Biochemist: How does a nanobody grip a largely helical surface where polar and charged side chains mingle with hydrophobic ones? That is the problem at this site on bacterial S-adenosylmethionine decarboxylase proenzyme.

The target is: MKALGSHLILELYSCPAALLDDPQHVASVMTSAVEASGATLIKPFFHQFAPQGVSGVIIISESHFTIHTWPEYGYAAVDVFTCGDVIDMDVAAQTLRDGFRAQSIQKMMFSRGMLDLPPEMIKHKPDAQALPLPVEN

The starting nanobody is: EVQLVESGGGLVQPGGSLTLSCAASGFSISLYYMAWYRQAPGKKRELVAGISRGGVPFYMDSVKGRFTISRDNAKNSVYLQMNSLRAEDTAVYYCAAINNKDEFTLYWGQGTLVTVSS

Modelled complex:
Amino acid sequence: MKALGSHLILELYSCPAALLDDPQHVASVMTSAVEASGATLIKPFFHQFAPQGVSGVIIISESHFTIHTWPEYGYAAVDVFTCGDVIDMDVAAQTLRDGFRAQSIQKMMFSRGMLDLPPEMIKHKPDAQALPLPVEN
Amino acid sequence: EVQLVESGGGLVQPGGSLTLSCAASGFSISLYYMAWYRQAPGKKRELVAGISRGGVPFYMDSVKGRFTISRDNAKNSVYLQMNSLRAEDTAVYYCAAINNKDEFTLYWGQGTLVTVSS
Repeated sequence: MKALGSHLILELYSCPAALLDDPQHVASVMTSAVEASGATLIKPFFHQFAPQGVSGVIIISESHFTIHTWPEYGYAAVDVFTCGDVIDMDVAAQTLRDGFRAQSIQKMMFSRGMLDLPPEMIKHKPDAQALPLPVEN
Repeated sequence: EVQLVESGGGLVQPGGSLTLSCAASGFSISLYYMAWYRQAPGKKRELVAGISRGGVPFYMDSVKGRFTISRDNAKNSVYLQMNSLRAEDTAVYYCAAINNKDEFTLYWGQGTLVTVSS
């Protein structure tokens, strides 16, 4: 493996403005996407802008989910950064589509943390103790 | 001390009905977005329905038309009426409260089990 993780860029189109301009609804849907996809929520933060729009982040065990909404265009931009296969990106995308009632979406995936290291030296969730790498013959 | 306590879960046959209740203490739900989540066996917790401070409901597609969320701010309680229950509705149901004032907080209840089985 050459990368530490994957980055999902998700475009949500034609969402009802009221669902995108309610920071509590945005938080509830984002929380659902985090949990349903298999992530562990650590800390959410959501801010409502004047005259409209919500920006938010949920810190998860190994990275984050973020969102910014443009209710005036019925559009939301979401990004999810994660390591390995802990998070089901398809479940996250579907949960967000349904929760914001997007009529269409666009998904783009990128590899992140491209390193020139042997795969066995790369861990997505490092242990707080020394690595247990016993040599068995 | 903030508490959300769910009740009303139980065993019910497919096609049956249940009403879940969520009683809040230590805060007033009038300032909160209230929601129901559920966690089915072997699955992760997911949103089911929400209701704004002004009483505007939202439903995930899997339950729309069968479930009704309501709030009674005077009784500091939120309800989920579940009709036409199906086996896939079997889950622990959690009440949640989301604060939007000083900082975002997400409070959870301990859950109530709903089993839909013939």

Structural biologist: It has to cover nonpolar surface while satisfying the polar groups it buries. Every structure and binding outcome here is computed, not measured. Numbering is sequential along each chain, with no antibody scheme, and each design is compared with the best so far, the reference.

Biochemist: So if I introduce Y33S, does binding go down?

Structural biologist: Yes, predicted binding drops sharply. Tyr33 in CDR1 rests against the target's Gln24 and His25 and hydrogen-bonds to His25. With serine, no reliable complex emerges. It keeps a hydroxyl, but probably lacks the ring's reach and surface.

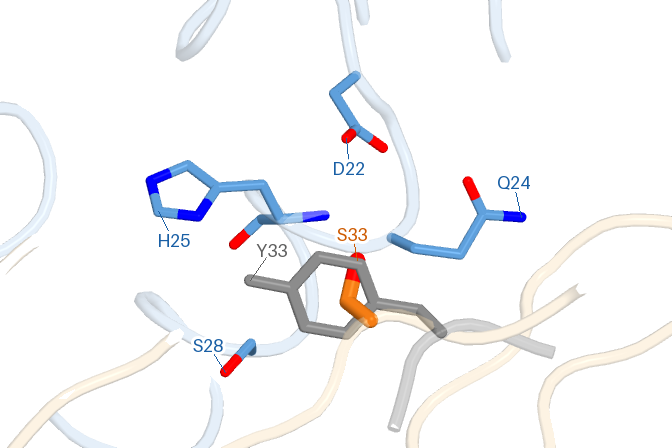
Y33S, with the old side chain gray, the new one orange, and target Gln24, His25 and Ser28 blue. Dashes in these pictures mark polar contacts in a single prediction; the text follows the consensus of the predictions, so the two can differ.

Biochemist: Does F58L retain, exceed or fall short of the reference's binding?

Structural biologist: It is predicted to fall far short. Phe58 in CDR2 nestles against target Leu19, His25, Gly99 and Arg101. The leucine design cannot be placed with confidence, suggesting that this spot needs a broad, flat ring as well as hydrophobicity.

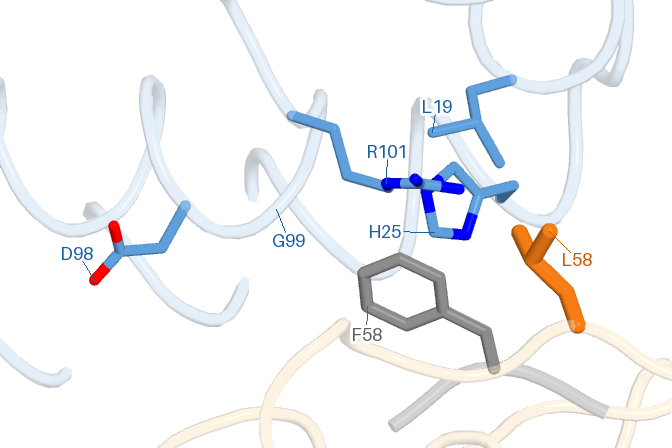
F58L beside target Leu19, His25, Gly99 and Arg101.

Biochemist: Which direction does affinity move with L106H?

Structural biologist: Steeply downward, as modelled. Leu106 in CDR3 only grazes target Thr31, yet histidine leaves the binding arrangement uncertain. So light a contact doesn't explain the loss.

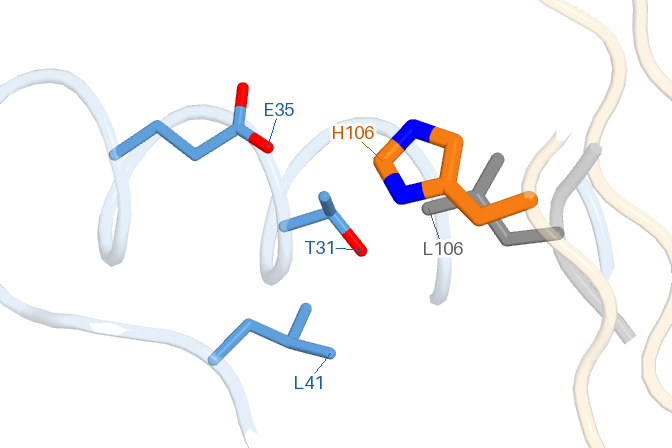
L106H near target Thr31, Glu35 and Leu41.

Biochemist: Does S52R weaken the interaction?

Structural biologist: Yes, the predicted interaction weakens greatly. Ser52 in CDR2 just brushes target Asp22. Arginine could in principle pair with that acid, but no convincing complex results. Perhaps it is too bulky here.

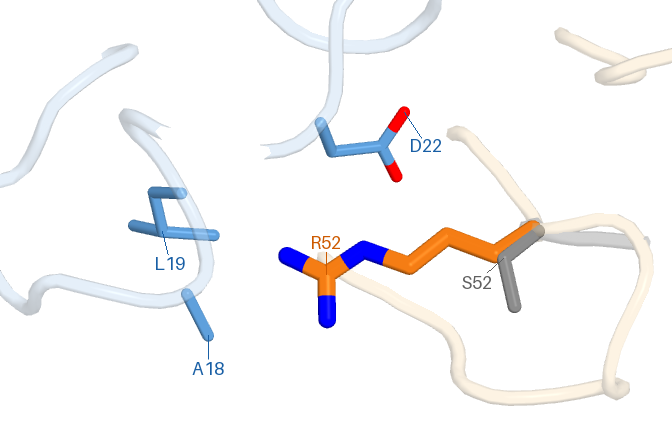
S52R laid onto the reference's pose, near target Ala18, Leu19 and Asp22.

Biochemist: Is Y33H tolerated without loss of affinity?

Structural biologist: No, much of the computed affinity is lost, and the binder has no dependable placement. Histidine is aromatic, but smaller and more polar than tyrosine, and presumably cannot reproduce its fit against target Gln24 and His25.

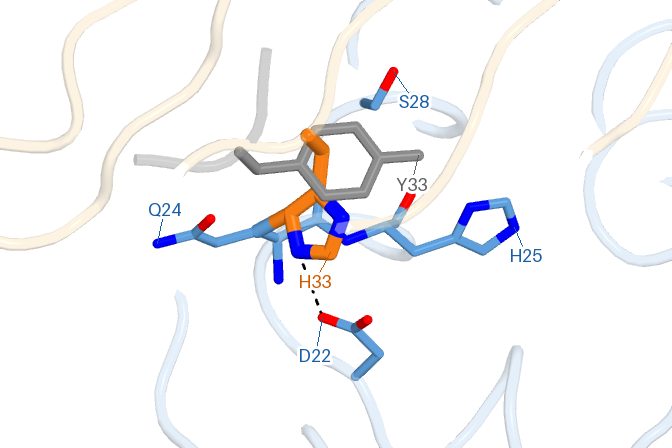
Y33H beside target Gln24, His25 and Ser28.

Biochemist: If I introduce K101D, does binding go down?

Structural biologist: No, predicted binding goes up, and this design becomes the reference. Lys101 in CDR3 has no persistent contact with the target, while aspartate lightly touches target Gln24. That hardly accounts for the gain, though the shorter side chain or reversed charge may suit the loop.

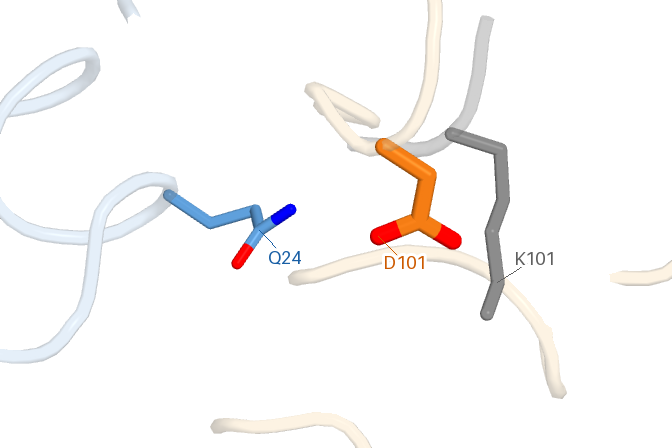
K101D near target Gln24.

Biochemist: Does F104Y match, exceed or fall short of that reference?

Structural biologist: Its modelled binding falls far short. Phe104 in CDR3 lies against target Ala27, Pro44 and Phe46. Tyrosine keeps those contacts and adds a hydrogen bond to target Thr31. Elsewhere, binder Tyr37 gains a hydrogen bond to target Ser28, but binder Arg45 loses its salt bridge with target Glu35. The new bonds may not repay that loss and the cost of stripping water from the hydroxyl.

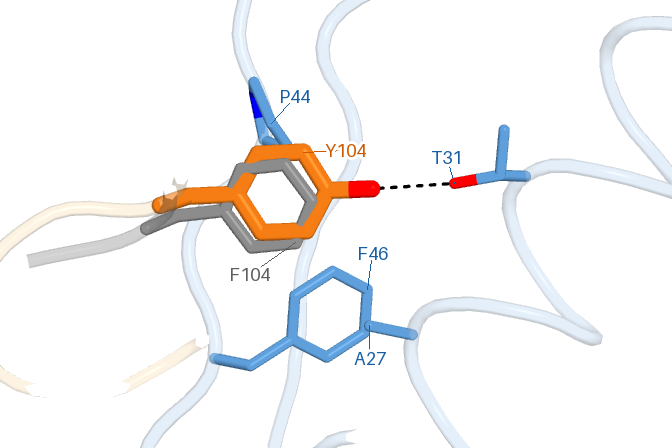
F104Y among target Ala27, Thr31, Pro44 and Phe46.

Biochemist: With Asp101 in the binder, which way does Y33H move affinity?

Structural biologist: Far downward in the prediction. The reference's Tyr33 contacts target Gln24, His25 and Ser28, keeping its hydrogen bond to His25. Histidine again yields no trustworthy complex, so Asp101 does not compensate.

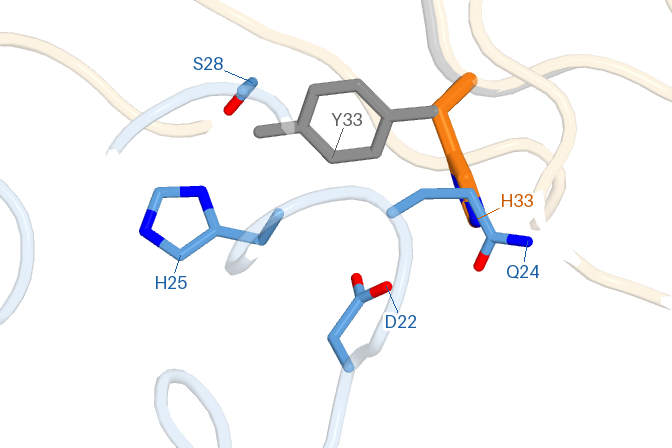
Y33H laid onto the reference's pose, beside target Gln24, His25 and Ser28.

Biochemist: Does S52D weaken the interaction?

Structural biologist: No, it is predicted to tighten, and the mutation joins K101D in the reference. Where serine skims target Asp22, aspartate puts a like charge nearby, which would ordinarily repel. Binder Asp61 also gains packing against target Asp98, so a subtle shift of the interface may help. The local contact doesn't explain the improvement.

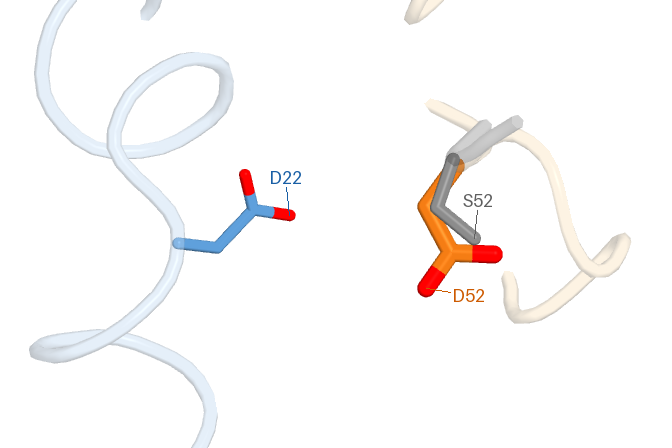
S52D near target Asp22.

Biochemist: Is N100T tolerated without loss of affinity?

Structural biologist: Yes, and computed affinity even improves, so it is carried forward too. In the reference, Asn100 of CDR3 contacts target Gln24 and Phe46 and hydrogen-bonds to the Phe46 backbone. Threonine still touches both, adds target Pro23, and hydrogen-bonds to Gln24 instead. Its compact pairing of methyl and hydroxyl seems to suit this partly polar spot.

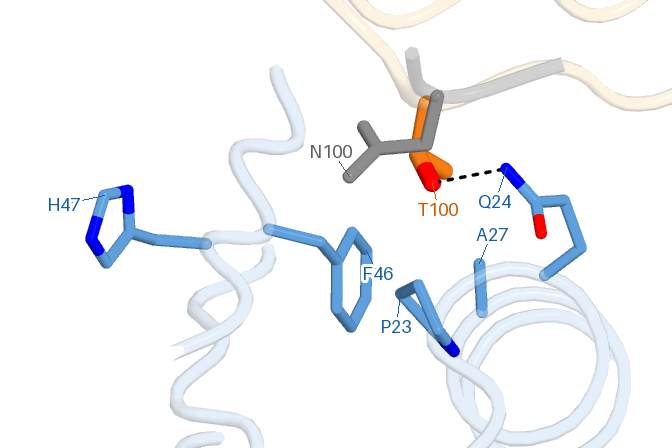
N100T beside target Pro23, Gln24 and Phe46.

Biochemist: If I introduce Y33M, does binding go down?

Structural biologist: Yes, it is expected to drop heavily, and no clear binding mode remains. Methionine is flexible and hydrophobic, but probably replaces neither the ring against target Gln24, His25 and Ser28 nor the hydrogen bond to His25.

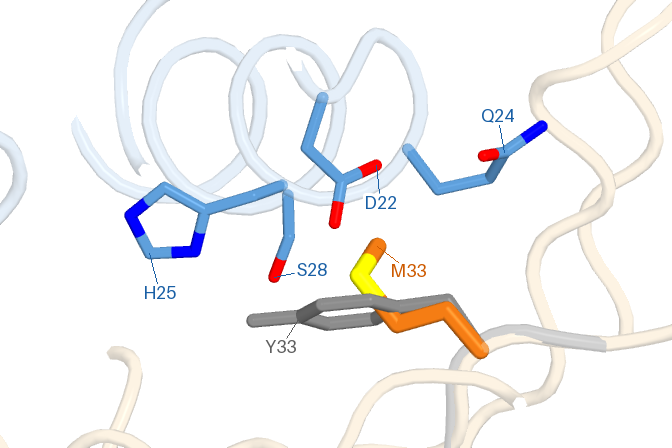
Y33M laid onto the reference's pose, near target Gln24, His25 and Ser28.

Biochemist: Does F104W retain, exceed or fall short of the reference's binding?

Structural biologist: It falls short in the prediction. Tryptophan still meets target Pro44 and Phe46 but gives up phenylalanine's contact with Ala27. The larger ring apparently fits this patch less well.

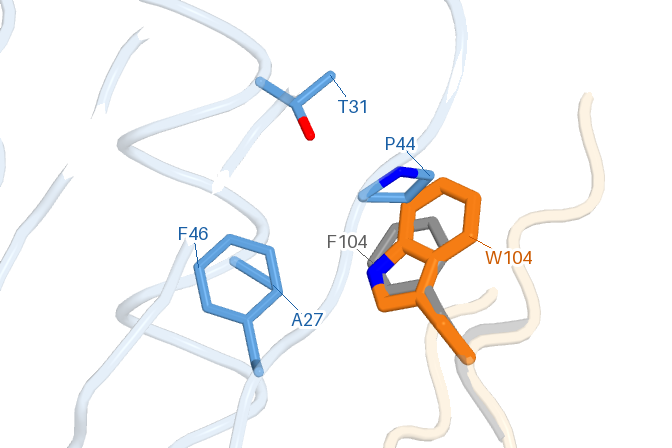
F104W beside target Ala27, Pro44 and Phe46.

Biochemist: Which direction does affinity move with F104Y, now that the binder has Asp52 and Thr100?

Structural biologist: Downward, though the predicted loss is milder than before. Tyrosine again preserves the packing on target Ala27, Pro44 and Phe46 and adds a hydrogen bond to Thr31. Taken with tryptophan, this suggests a patch best matched by a nonpolar ring of phenylalanine's size.

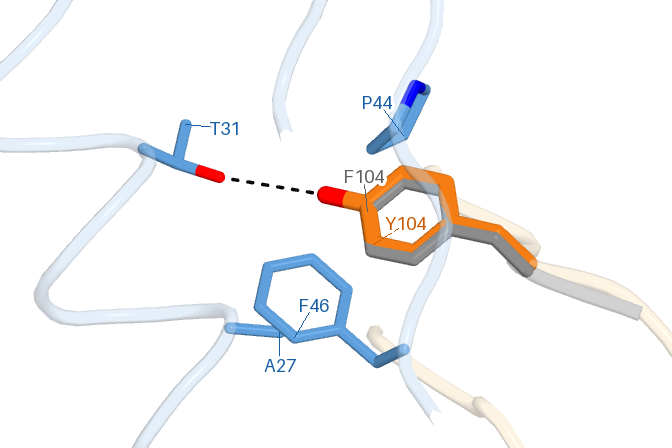
F104Y with target Ala27, Thr31, Pro44 and Phe46.

Biochemist: Does T100M weaken the interaction?

Structural biologist: Yes, the modelled interaction weakens. Methionine touches target Pro23, Gln24 and Phe46 as threonine does, but loses the hydrogen bond to Gln24, which likely contributes to threonine's advantage.

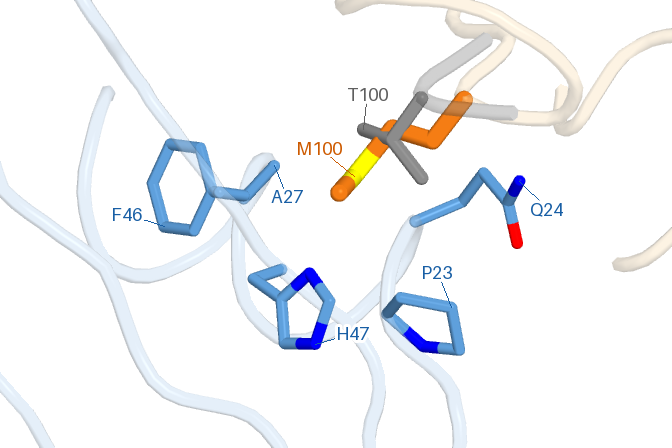
T100M beside target Pro23, Gln24 and Phe46.

Biochemist: Is T100Q tolerated without loss of affinity?

Structural biologist: No, the predicted loss is large, and the complex is too uncertain to assign contacts. Glutamine can form hydrogen bonds, but may be too long to make threonine's bond to target Gln24 while sitting against Pro23 and Phe46.

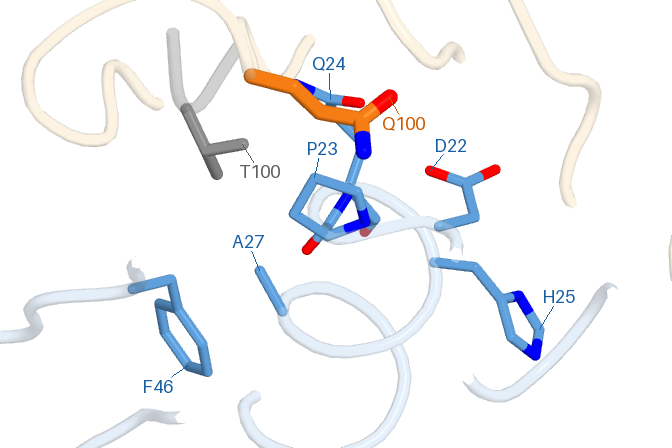
T100Q laid onto the reference's pose, near target Pro23, Gln24 and Phe46.

Biochemist: Which design is best overall?

Structural biologist: The one carrying S52D+N100T+K101D. It has a confidently modelled interface and is predicted to bind far better than the start.

Its sequence is: EVQLVESGGGLVQPGGSLTLSCAASGFSISLYYMAWYRQAPGKKRELVAGIDRGGVPFYMDSVKGRFTISRDNAKNSVYLQMNSLRAEDTAVYYCAAINTDDEFTLYWGQGTLVTVSS

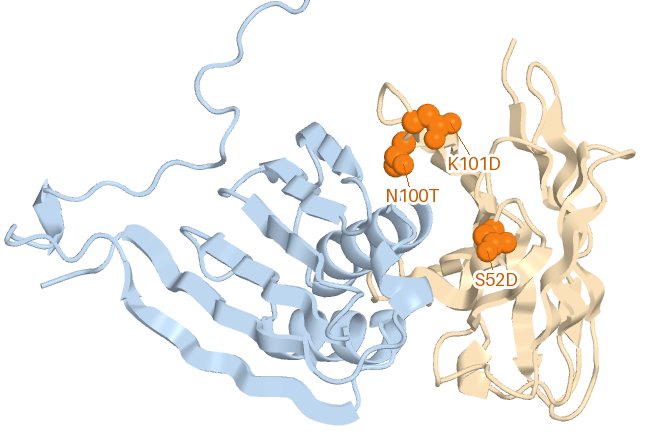
The whole final complex, with the target pale blue, the binder pale orange, and the side chains of S52D+N100T+K101D as orange spheres.

Biochemist: So what does this target want from a binder?

Structural biologist: The predictions favor particular aromatic anchors: Tyr33 against target Gln24, His25 and Ser28, Phe58 against target Leu19, His25, Gly99 and Arg101, and Phe104 against target Ala27, Pro44 and Phe46. Around them, they favor a compact, hydrogen-bonding threonine at binder position 100 and, for less evident reasons, aspartates at 52 and 101 and leucine at 106.

The framework also takes part, with Tyr37 hydrogen-bonding to target Ser28, Leu47 resting on target Val29, and Arg45 and Asp61 forming salt bridges with target Glu35 and Arg101, respectively, although no mutation tests these positions.

In the binder, the predictions argue against replacing the rings at 33 and 58, enlarging or hydroxylating the ring at 104, long side chains at 100, arginine at 52 and histidine at 106. They favor keeping the aromatic anchors as they are and placing short polar side chains around them.